The target was an MmcQ/YjbR family DNA-binding protein from Nocardia.

Target sequence: MPIFKVAGKLFLTLPEEETSMAVRCPIVDRDELVLAEPAKFWIADHEANNPWVRVRLAALDDREELTAIVTDSWRLAAPRALLEDAGS

Starting nanobody, numbered sequentially along the chain like the target: EVQLQASGGGLVQAGGSLRLSCAASGSIGRIVLAAWYRQSPGKERELVAKSVARRTTYADSVKGRFTISNDAAKNTVDLQMNSLKPEDTAVYYCNARFVWIDDDGIPRYDVWGQGTQVTVSS

A model of the two together, with the target as the first chain:
């Protein structure tokens, strides 16, 4: 299973079939995403109390949506110093 | 029946600003997804901005110039458009997904507003 880290912190995983991904997402926001777009987002049973959301890649509208989701997860994992340089 | 009423369009000079507003009426649920689309003559309708949970997504051509927001107290979805360019000339359409939670499920329905014309002169 591919995994992706920034500064040692996991922010993205791809299951074996690579039809979905797991990304960091605050629980409140995750719950709203699932409520709004259940065809795109779901919560894995073992992650119910963790700030992660599962994403169906084929259901995403475009590359810009994919980029935003991955970038948000990366920002949650990235150290503060790196965020200040990237965000100016 | 839920309806979305779009307003705020008009004629503005390049570099100017407009604020589009989209008001929901008759809603039985709450907005969980809000979006603005636009369509220029001879082109397909394109996503301009979208908001779900606190995540916002923008078309590359409008990033840094446009801001989508919603106001639960007013039941409105707004698009602030700054630094307008002639290329932004289009009919703008708002879209929202409403959700209502009941004992048998979480019904969802999508509503589109009527378009509002934005014309940016050079």
């Amino acid at each position: 299973m591919p995994i992706f880290k920034v500064a040692g912190k996991l922010f993205l995983t791809l299951p074996e079939e690579e039809t979905s991904m797991a990304v960091r997402c605050p629980i409140v926001d995750r719950d709203e995403l699932v409520l709004a777009e259940p065809a795109k987002f779901w919560i894995a049973d073992h992650e119910a109390n963790n700030p992660w959301v599962r994403v169906r890649l084929a259901a995403l509208d475009d590359r810009e949506e994919l980029t935003a989701i991955v970038t948000d997860s990366w920002r949650l994992a990235a150290p503060r110093a790196l965020l200040e340089d990237a965000g100016s | 029946e839920v309806q979305l009423q779009a307003s705020g369009g008009g004629l503005v000079q390049a570099g100017g600003s407009l604020r589009l507003s989209c008001a929901a009426s008759g809603s039985i649920g709450r907005i969980v997804l809000a979006a603005w689309y636009r369509q220029s003559p001879g082109k397909e309708r394109e996503l301009v901005a979208k908001s779900v949970a606190r995540r916002t997504t923008y078309a590359d051509s409008v990033k840094g110039r446009f801001t989508i927001s919603n106001d639960a107290a007013k039941n409105t979805v707004d698009l602030q458009m700054n630094s307008l360019k002639p290329e932004d000339t289009a009919v703008y359409y708002c879209n929202a997904r409403f959700v209502w939670i009941d004992d048998d499920g979480i019904p969802r329905y999508d509503v589109w507003g009527q378009g509002t014309q934005v014309t940016v002169s050079s």

All structures and binding effects described here were inferred by computation, and none was observed experimentally.

The first variant, V52T with R55G in CDR2, scored below the starting design, which stayed the reference. The binder's Val52 had packed on target Leu33, while its Arg55 had lain against target Ile69 and formed a salt bridge with Asp72. The variant could not be placed reliably on the target. A polar threonine beside a leucine, together with the loss of an entire side chain, probably weakened the hold of CDR2.

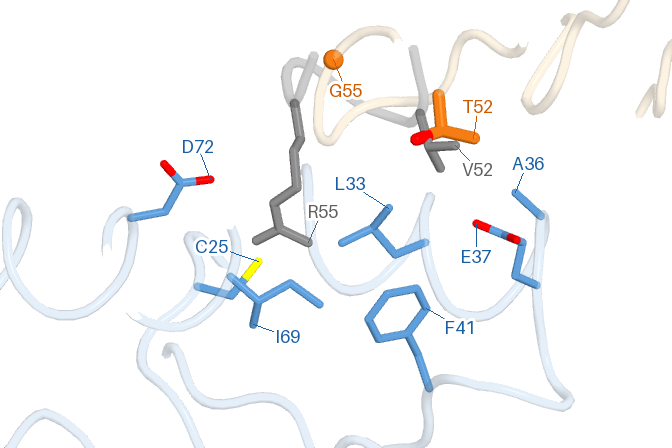
V52T and R55G near target Leu33, Ile69 and Asp72, with old side chains in gray, new ones in orange and target residues in blue. The close-ups each come from a single predicted structure, whose polar contacts are dashed; the description keeps to bonds found in a majority of the models.

With L33R in CDR1 and I101R in CDR3, predicted affinity rose, and this variant became the reference. The binder's Leu33 had rested against Glu37 in a target loop. Arginine kept that packing and added a salt bridge, giving the carboxylate a complementary charge. Position 101 had no steady contact before or after, so L33R seemed the likelier contributor.

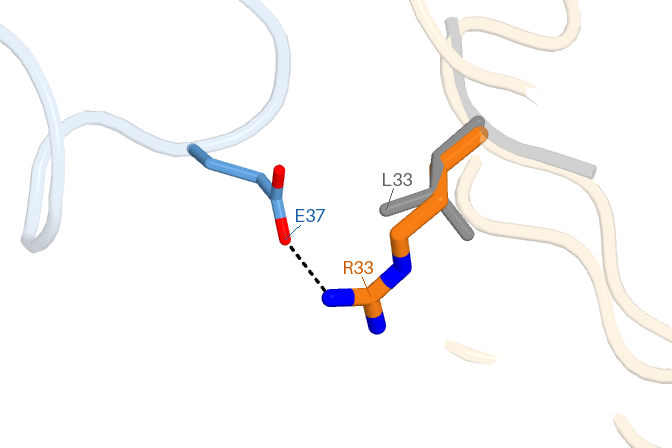
L33R beside target Glu37.

The combination of I28T, V52L and R55Y was predicted to bind far better, and all three edits were carried into the new reference. Leu52 kept valine's contact with target Leu33 and reached Glu37 and Phe41 as well. Tyr55 gave up arginine's salt bridge with target Asp72 and its contact with Ala68, but packed on Leu33, Phe41, Ile69 and Asp72. Leucine and an aromatic ring plausibly covered this largely hydrophobic patch more fully.

The binder's Arg54 also gained packing on target Pro26, Asp29 and Asp72, while Arg33 held Glu37 by its salt bridge alone. Position 28 in CDR1 stayed clear of the target. The shares of the individual edits could not be separated.

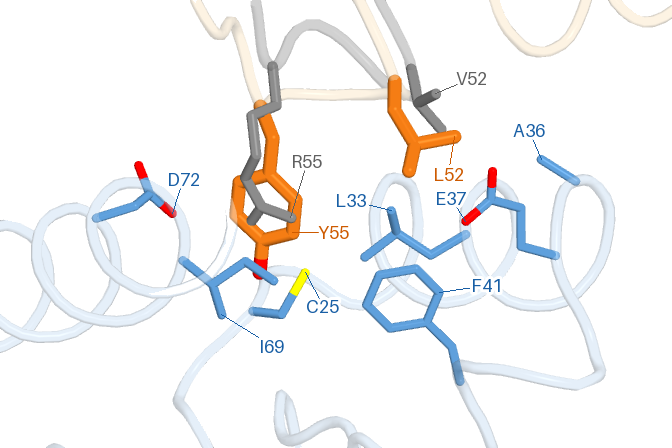
R55Y and V52L among target Leu33, Glu37, Phe41, Ile69 and Asp72.

Predicted affinity fell sharply with L52R, R54Q and Y55L, and the reference was kept. Arg52 formed salt bridges with target Glu37 and Glu65, but lost Phe41 and brought a positive charge near Lys40. The binder's Arg33 and Lys50 lost their own bridges to those same glutamates, so the new arginine seemed to displace existing partners. Gln54 only packed on target Asp29, where arginine had bridged both Asp29 and Asp72. Leu55 touched target Leu33, Ala68 and Ile69, but no longer Phe41 or Asp72.

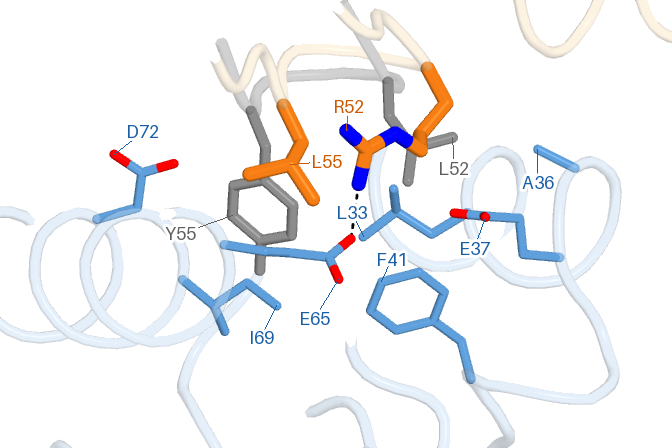
Y55L and L52R near target Leu33, Glu37, Phe41, Glu65 and Ile69.

R33Q with R108H scored far below the reference. Gln33 still packed on target Glu37, but offered a neutral hydrogen bond in place of the salt bridge. In CDR3, His108 retained the contact with target Pro38 and lost arginine's hydrogen bond to the backbone of Leu35, perhaps for lack of reach. Either loss could have mattered.

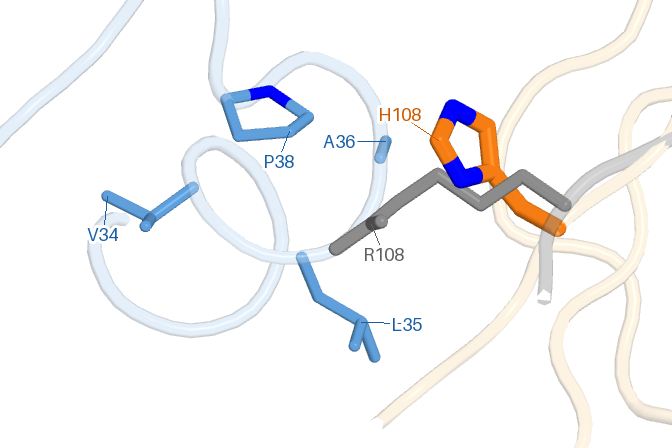
R108H near target Leu35, Ala36 and Pro38.

The CDR3 edits D102S and Y109E were predicted to be neutral and were not retained. Neither position made a lasting contact with the target in either form, which probably explained why changes in charge and size were tolerated.

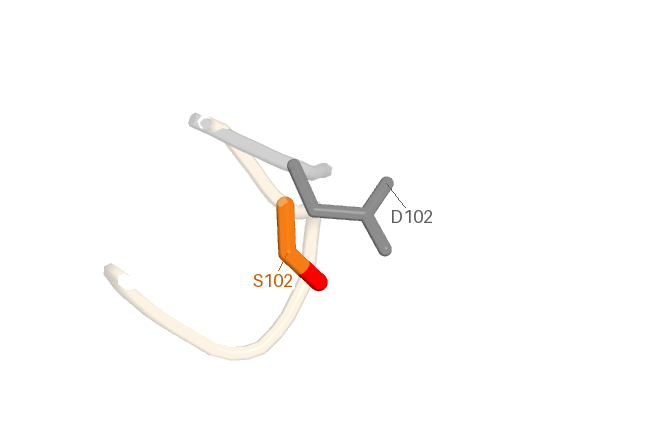
D102S, with no target residue near enough to be drawn.

For V99T, R101T and R108Q, all in CDR3, predicted affinity was much lower, so the reference stood. Val99 had packed on target Leu35, whereas the more polar threonine only grazed it. Thr101 lost arginine's faint contact with that leucine, and the binder's Val32 slipped off it too. Gln108 preserved the hydrogen bond to the Leu35 backbone but left target Pro38. That bond was evidently not enough when the surrounding packing thinned.

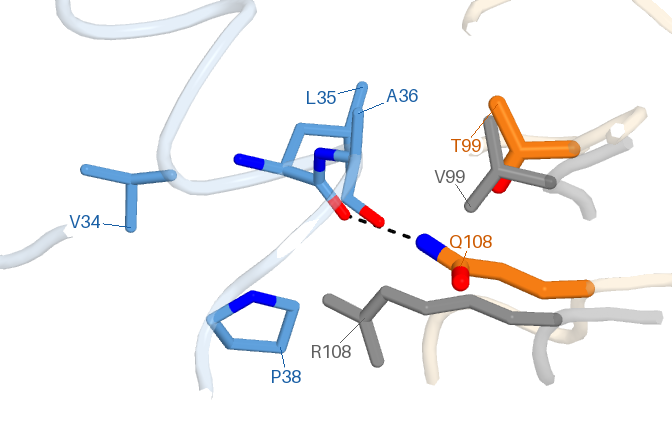
R108Q and V99T around target Leu35 and Pro38.

A variant carrying L52E, Y55T and R101Y was predicted to bind far worse and was dropped. It gave no dependable pose, so its contacts were unknown. In the reference geometry, glutamate would put a negative charge where Leu52 had met target Leu33, Phe41 and the acidic Glu37. Threonine would cover little of the surface under Tyr55. Position 101 had been only marginally involved.

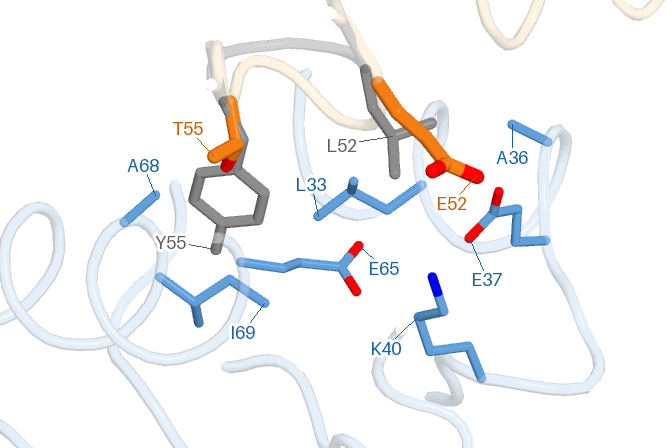
Y55T and L52E laid onto the earlier design's pose, near target Leu33, Glu37, Lys40 and Ile69.

T56I with Y109E left predicted affinity essentially unchanged, and the reference remained. In CDR2, threonine and isoleucine alike only brushed target Ala68, so the added hydrophobicity had little to pack against. Glu109 again stayed away from the target.

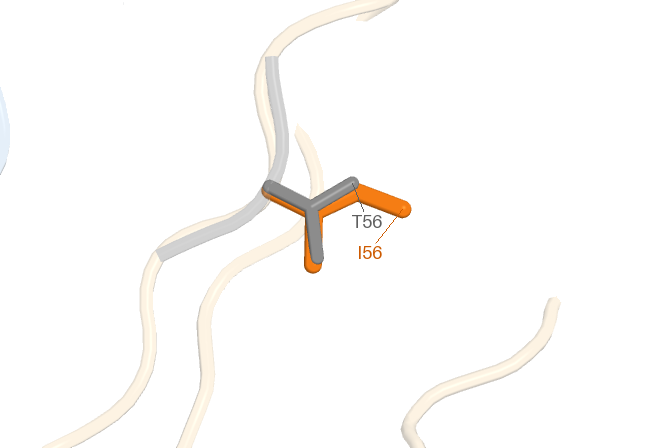
T56I, with no target residue within drawing range.

The pair I106V and P107E, in CDR3, scored level with the reference and was not adopted. The smaller Val106 still packed on target Leu35, and position 107 had no steady contact as proline or glutamate. The binder's Val32 lost its contact with Leu35 at no apparent cost, suggesting some slack in the packing around that residue.

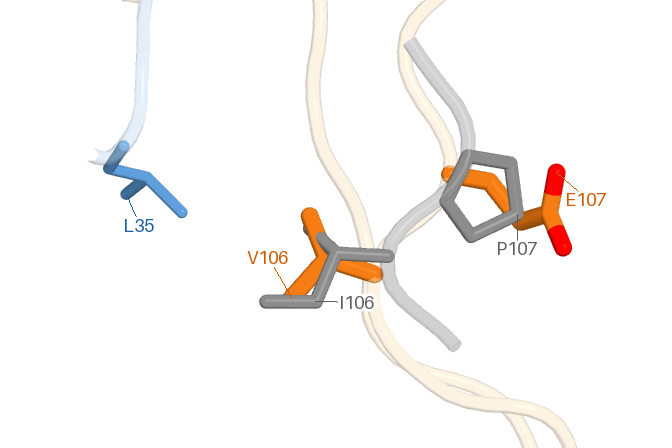
I106V and P107E with target Leu35.

R54M, T57S and R108K together were predicted to be strongly deleterious and were discarded. No reliable complex emerged. Arg54 had packed on target Pro26 and Leu76 while bridging Asp29 and Asp72, and methionine could supply a similar length but no charge. In CDR2, Thr57 had lain against target Glu64, and serine removed its methyl group. Lysine kept the charge at 108 but lacked the guanidinium group of the arginine that had bonded to the target's Leu35 backbone.

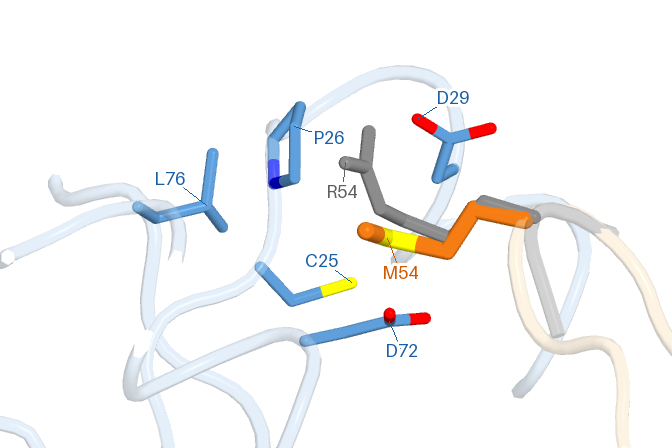
R54M near target Pro26, Asp29, Asp72 and Leu76.

Predicted affinity held steady with T28I and R101I, which restored two starting residues, and the reference was left as it was. Position 28 remained out of contact, and Ile101 lost only a glancing touch on target Leu35. This suggested that the earlier gains had come from L33R and from the V52L and R55Y pair.

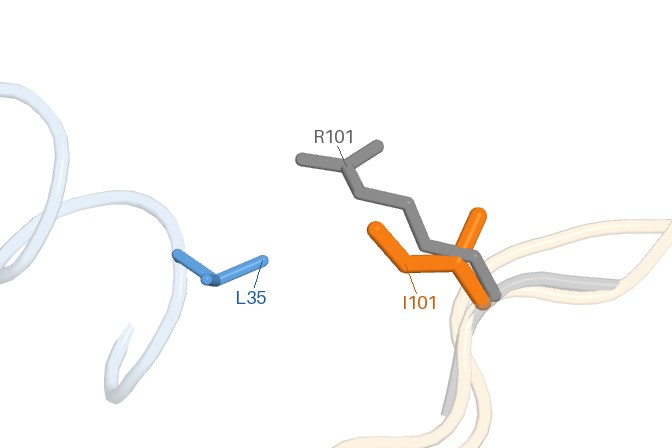
R101I near target Leu35.

With T57Y and R108A, the variant scored far below the reference and was set aside. Tyr57 extended threonine's contact with target Glu64 along the helix to Glu65 and Ala68. Ala108, however, lost both the Leu35 backbone bond and the Pro38 packing, and the binder's Val32 and Ile106 came off target Leu35. Arg108 may therefore have helped seat this side of the interface, although the tyrosine's own effect was not isolated.

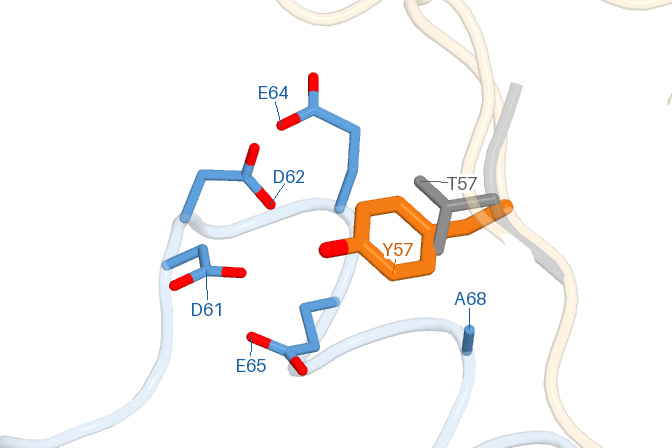
T57Y beside target Glu64, Glu65 and Ala68.

Y55G with I106L lowered predicted affinity greatly and was not kept. The binding mode became uncertain. Glycine removed the ring that had covered target Leu33, Phe41, Ile69 and Asp72, and may also have loosened CDR2. This seemed a larger disturbance than exchanging isoleucine for its isomer beside target Leu35, where valine had been tolerated.

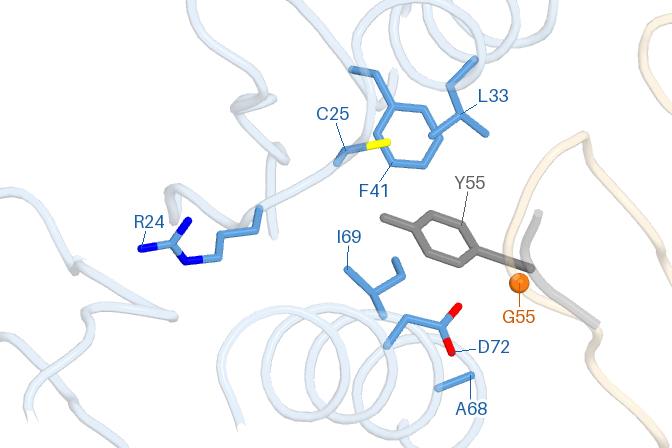
Y55G near target Leu33, Phe41, Ile69 and Asp72.

The variant with R33K, L52I and R54N was predicted to bind worse, leaving the reference in place. Lys33 maintained the salt bridge to target Glu37 and packed against it. Ile52 kept target Leu33 and Glu37 but traded Phe41 for Ala36. Asn54 packed on target Asp29 and hydrogen-bonded to Asp72, giving up both salt bridges and the reach to Pro26 and Leu76. New contacts elsewhere, including a bridge from the binder's Lys50 to target Asp62, apparently did not compensate.

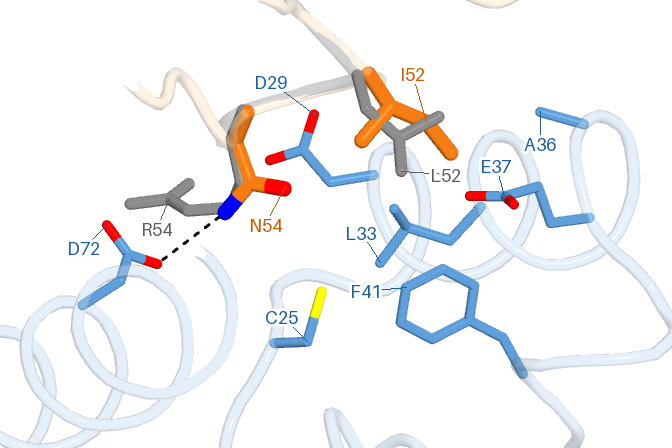
R54N and L52I near target Asp29, Leu33, Ala36, Phe41 and Asp72.

Predicted affinity was far lower for V32S with Y55V, and neither edit went forward. The complex could not be modelled with confidence. In CDR1, Val32 had packed on target Leu35 and Ala36, a nonpolar surface likely to suit serine poorly. Valine at 55 was hydrophobic, but probably too short to span the patch from target Phe41 to Asp72 as tyrosine had.

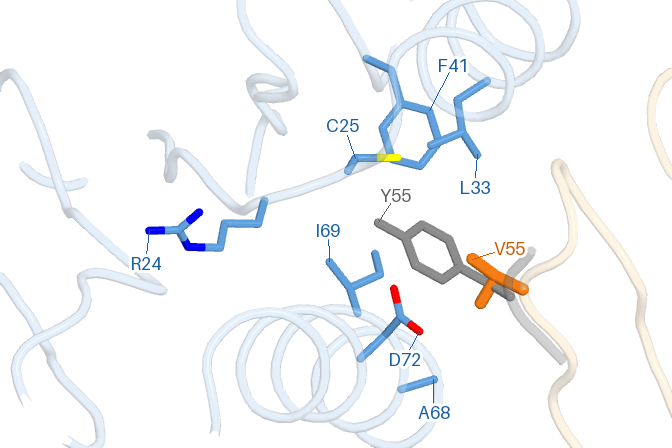
Y55V laid onto the earlier design's pose, near target Leu33, Phe41, Ile69 and Asp72.

V32H, A53F and R54L were jointly predicted to be highly deleterious, so the reference continued. Again there was no trustworthy pose. Val32 had fitted against target Leu35 and Ala36, and Ala53 in CDR2 against target Leu33, so the larger rings may have crowded that helix. Leucine at 54 could not pair with target Asp29 or Asp72.

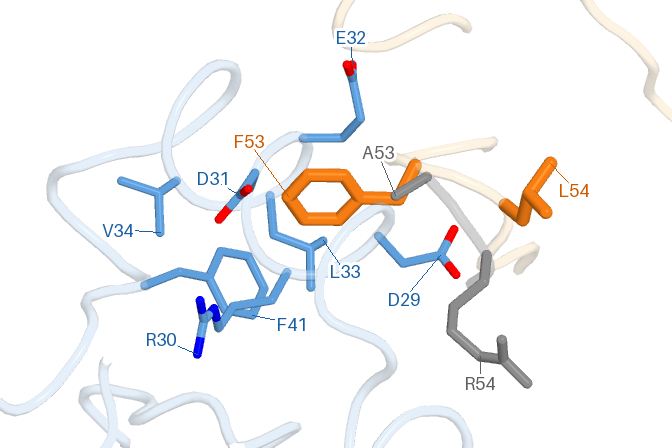
R54L and A53F laid onto the earlier design's pose, near target Asp29, Glu32 and Leu33.

With R30K and L52K, predicted affinity fell, and the variant was passed over. In CDR1, Arg30 had formed a salt bridge with target Glu32, which lysine scarcely reached. Lys52 bridged target Glu37, Asp61 and Glu65, but abandoned Leu33 and Phe41 and sat near Lys40. The binder's Lys50 lost its bridge to Glu65. As with arginine at 52, new charge pairs seemed to come at the expense of existing ones and of hydrophobic packing.

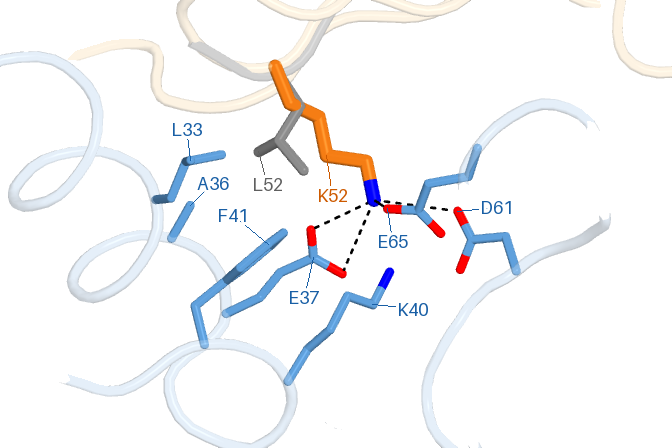
L52K among target Leu33, Glu37, Lys40, Phe41, Asp61 and Glu65.

The Y55K and R108E variant scored far below the reference and was not taken up. Its position on the target was unresolved. Lysine might pair with target Asp72 but lacked tyrosine's broad face for Leu33, Phe41 and Ile69. Glutamate reversed the charge at 108 and could not donate a hydrogen bond to the target's Leu35 backbone.

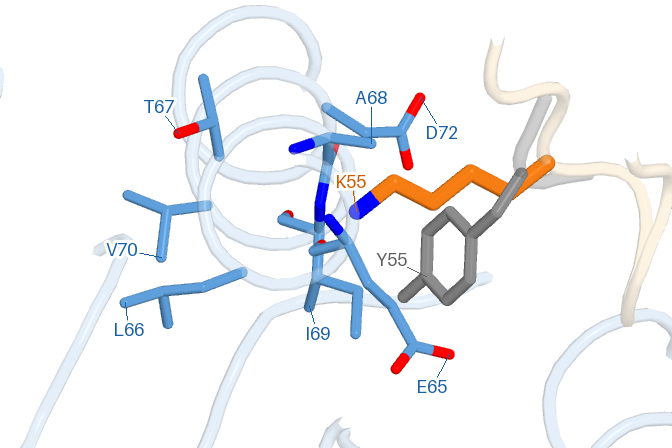
Y55K laid onto the earlier design's pose, near target Ala68, Ile69 and Asp72.

The best design overall was the reference established by the third variant, carrying I28T, L33R, V52L, R55Y and I101R. It was predicted to bind far better than the start, with a confidently modelled interface.

Final sequence: EVQLQASGGGLVQAGGSLRLSCAASGSTGRIVRAAWYRQSPGKERELVAKSLARYTTYADSVKGRFTISNDAAKNTVDLQMNSLKPEDTAVYYCNARFVWRDDDGIPRYDVWGQGTQVTVSS

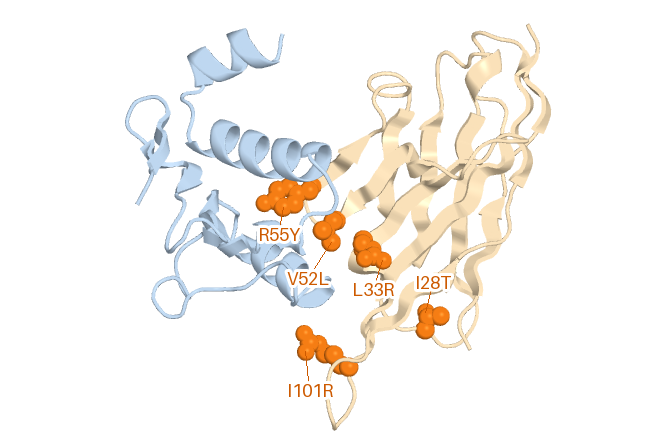
The final complex, with the target in pale blue, the binder in pale orange and side chains that differ from the start as orange spheres.

The predictions favored hydrophobic packing bordered by well-placed positive charges. In CDR2, they preferred leucine at 52 and tyrosine at 55 over the target's Leu33, Phe41 and Ile69 patch, with a small alanine at 53. Around this core, the binder's Arg54 bridged target Asp29 and Asp72, Arg33 paired with Glu37, Arg30 with Glu32, and Lys50 with Asp61 and Glu65. Target Leu35 was covered by the compact aliphatic side chains of Val32, Val99 and Ile106, with valine tolerated at 106. The binder's Arg97 and Arg108 bonded to the target backbone at Ala36 and Leu35 respectively, and Arg108 also packed on Pro38.

Since edits came in groups, the warnings were inferences. The predictions disfavored variants that put a charge at 52, removed the ring at 55, replaced arginine at 54 or 108, or introduced polar or bulky residues against the target's Leu33 to Ala36 stretch. Binder positions 28, 56, 101, 102, 107 and 109 accepted changes in variants predicted to be neutral, and appeared to contribute little.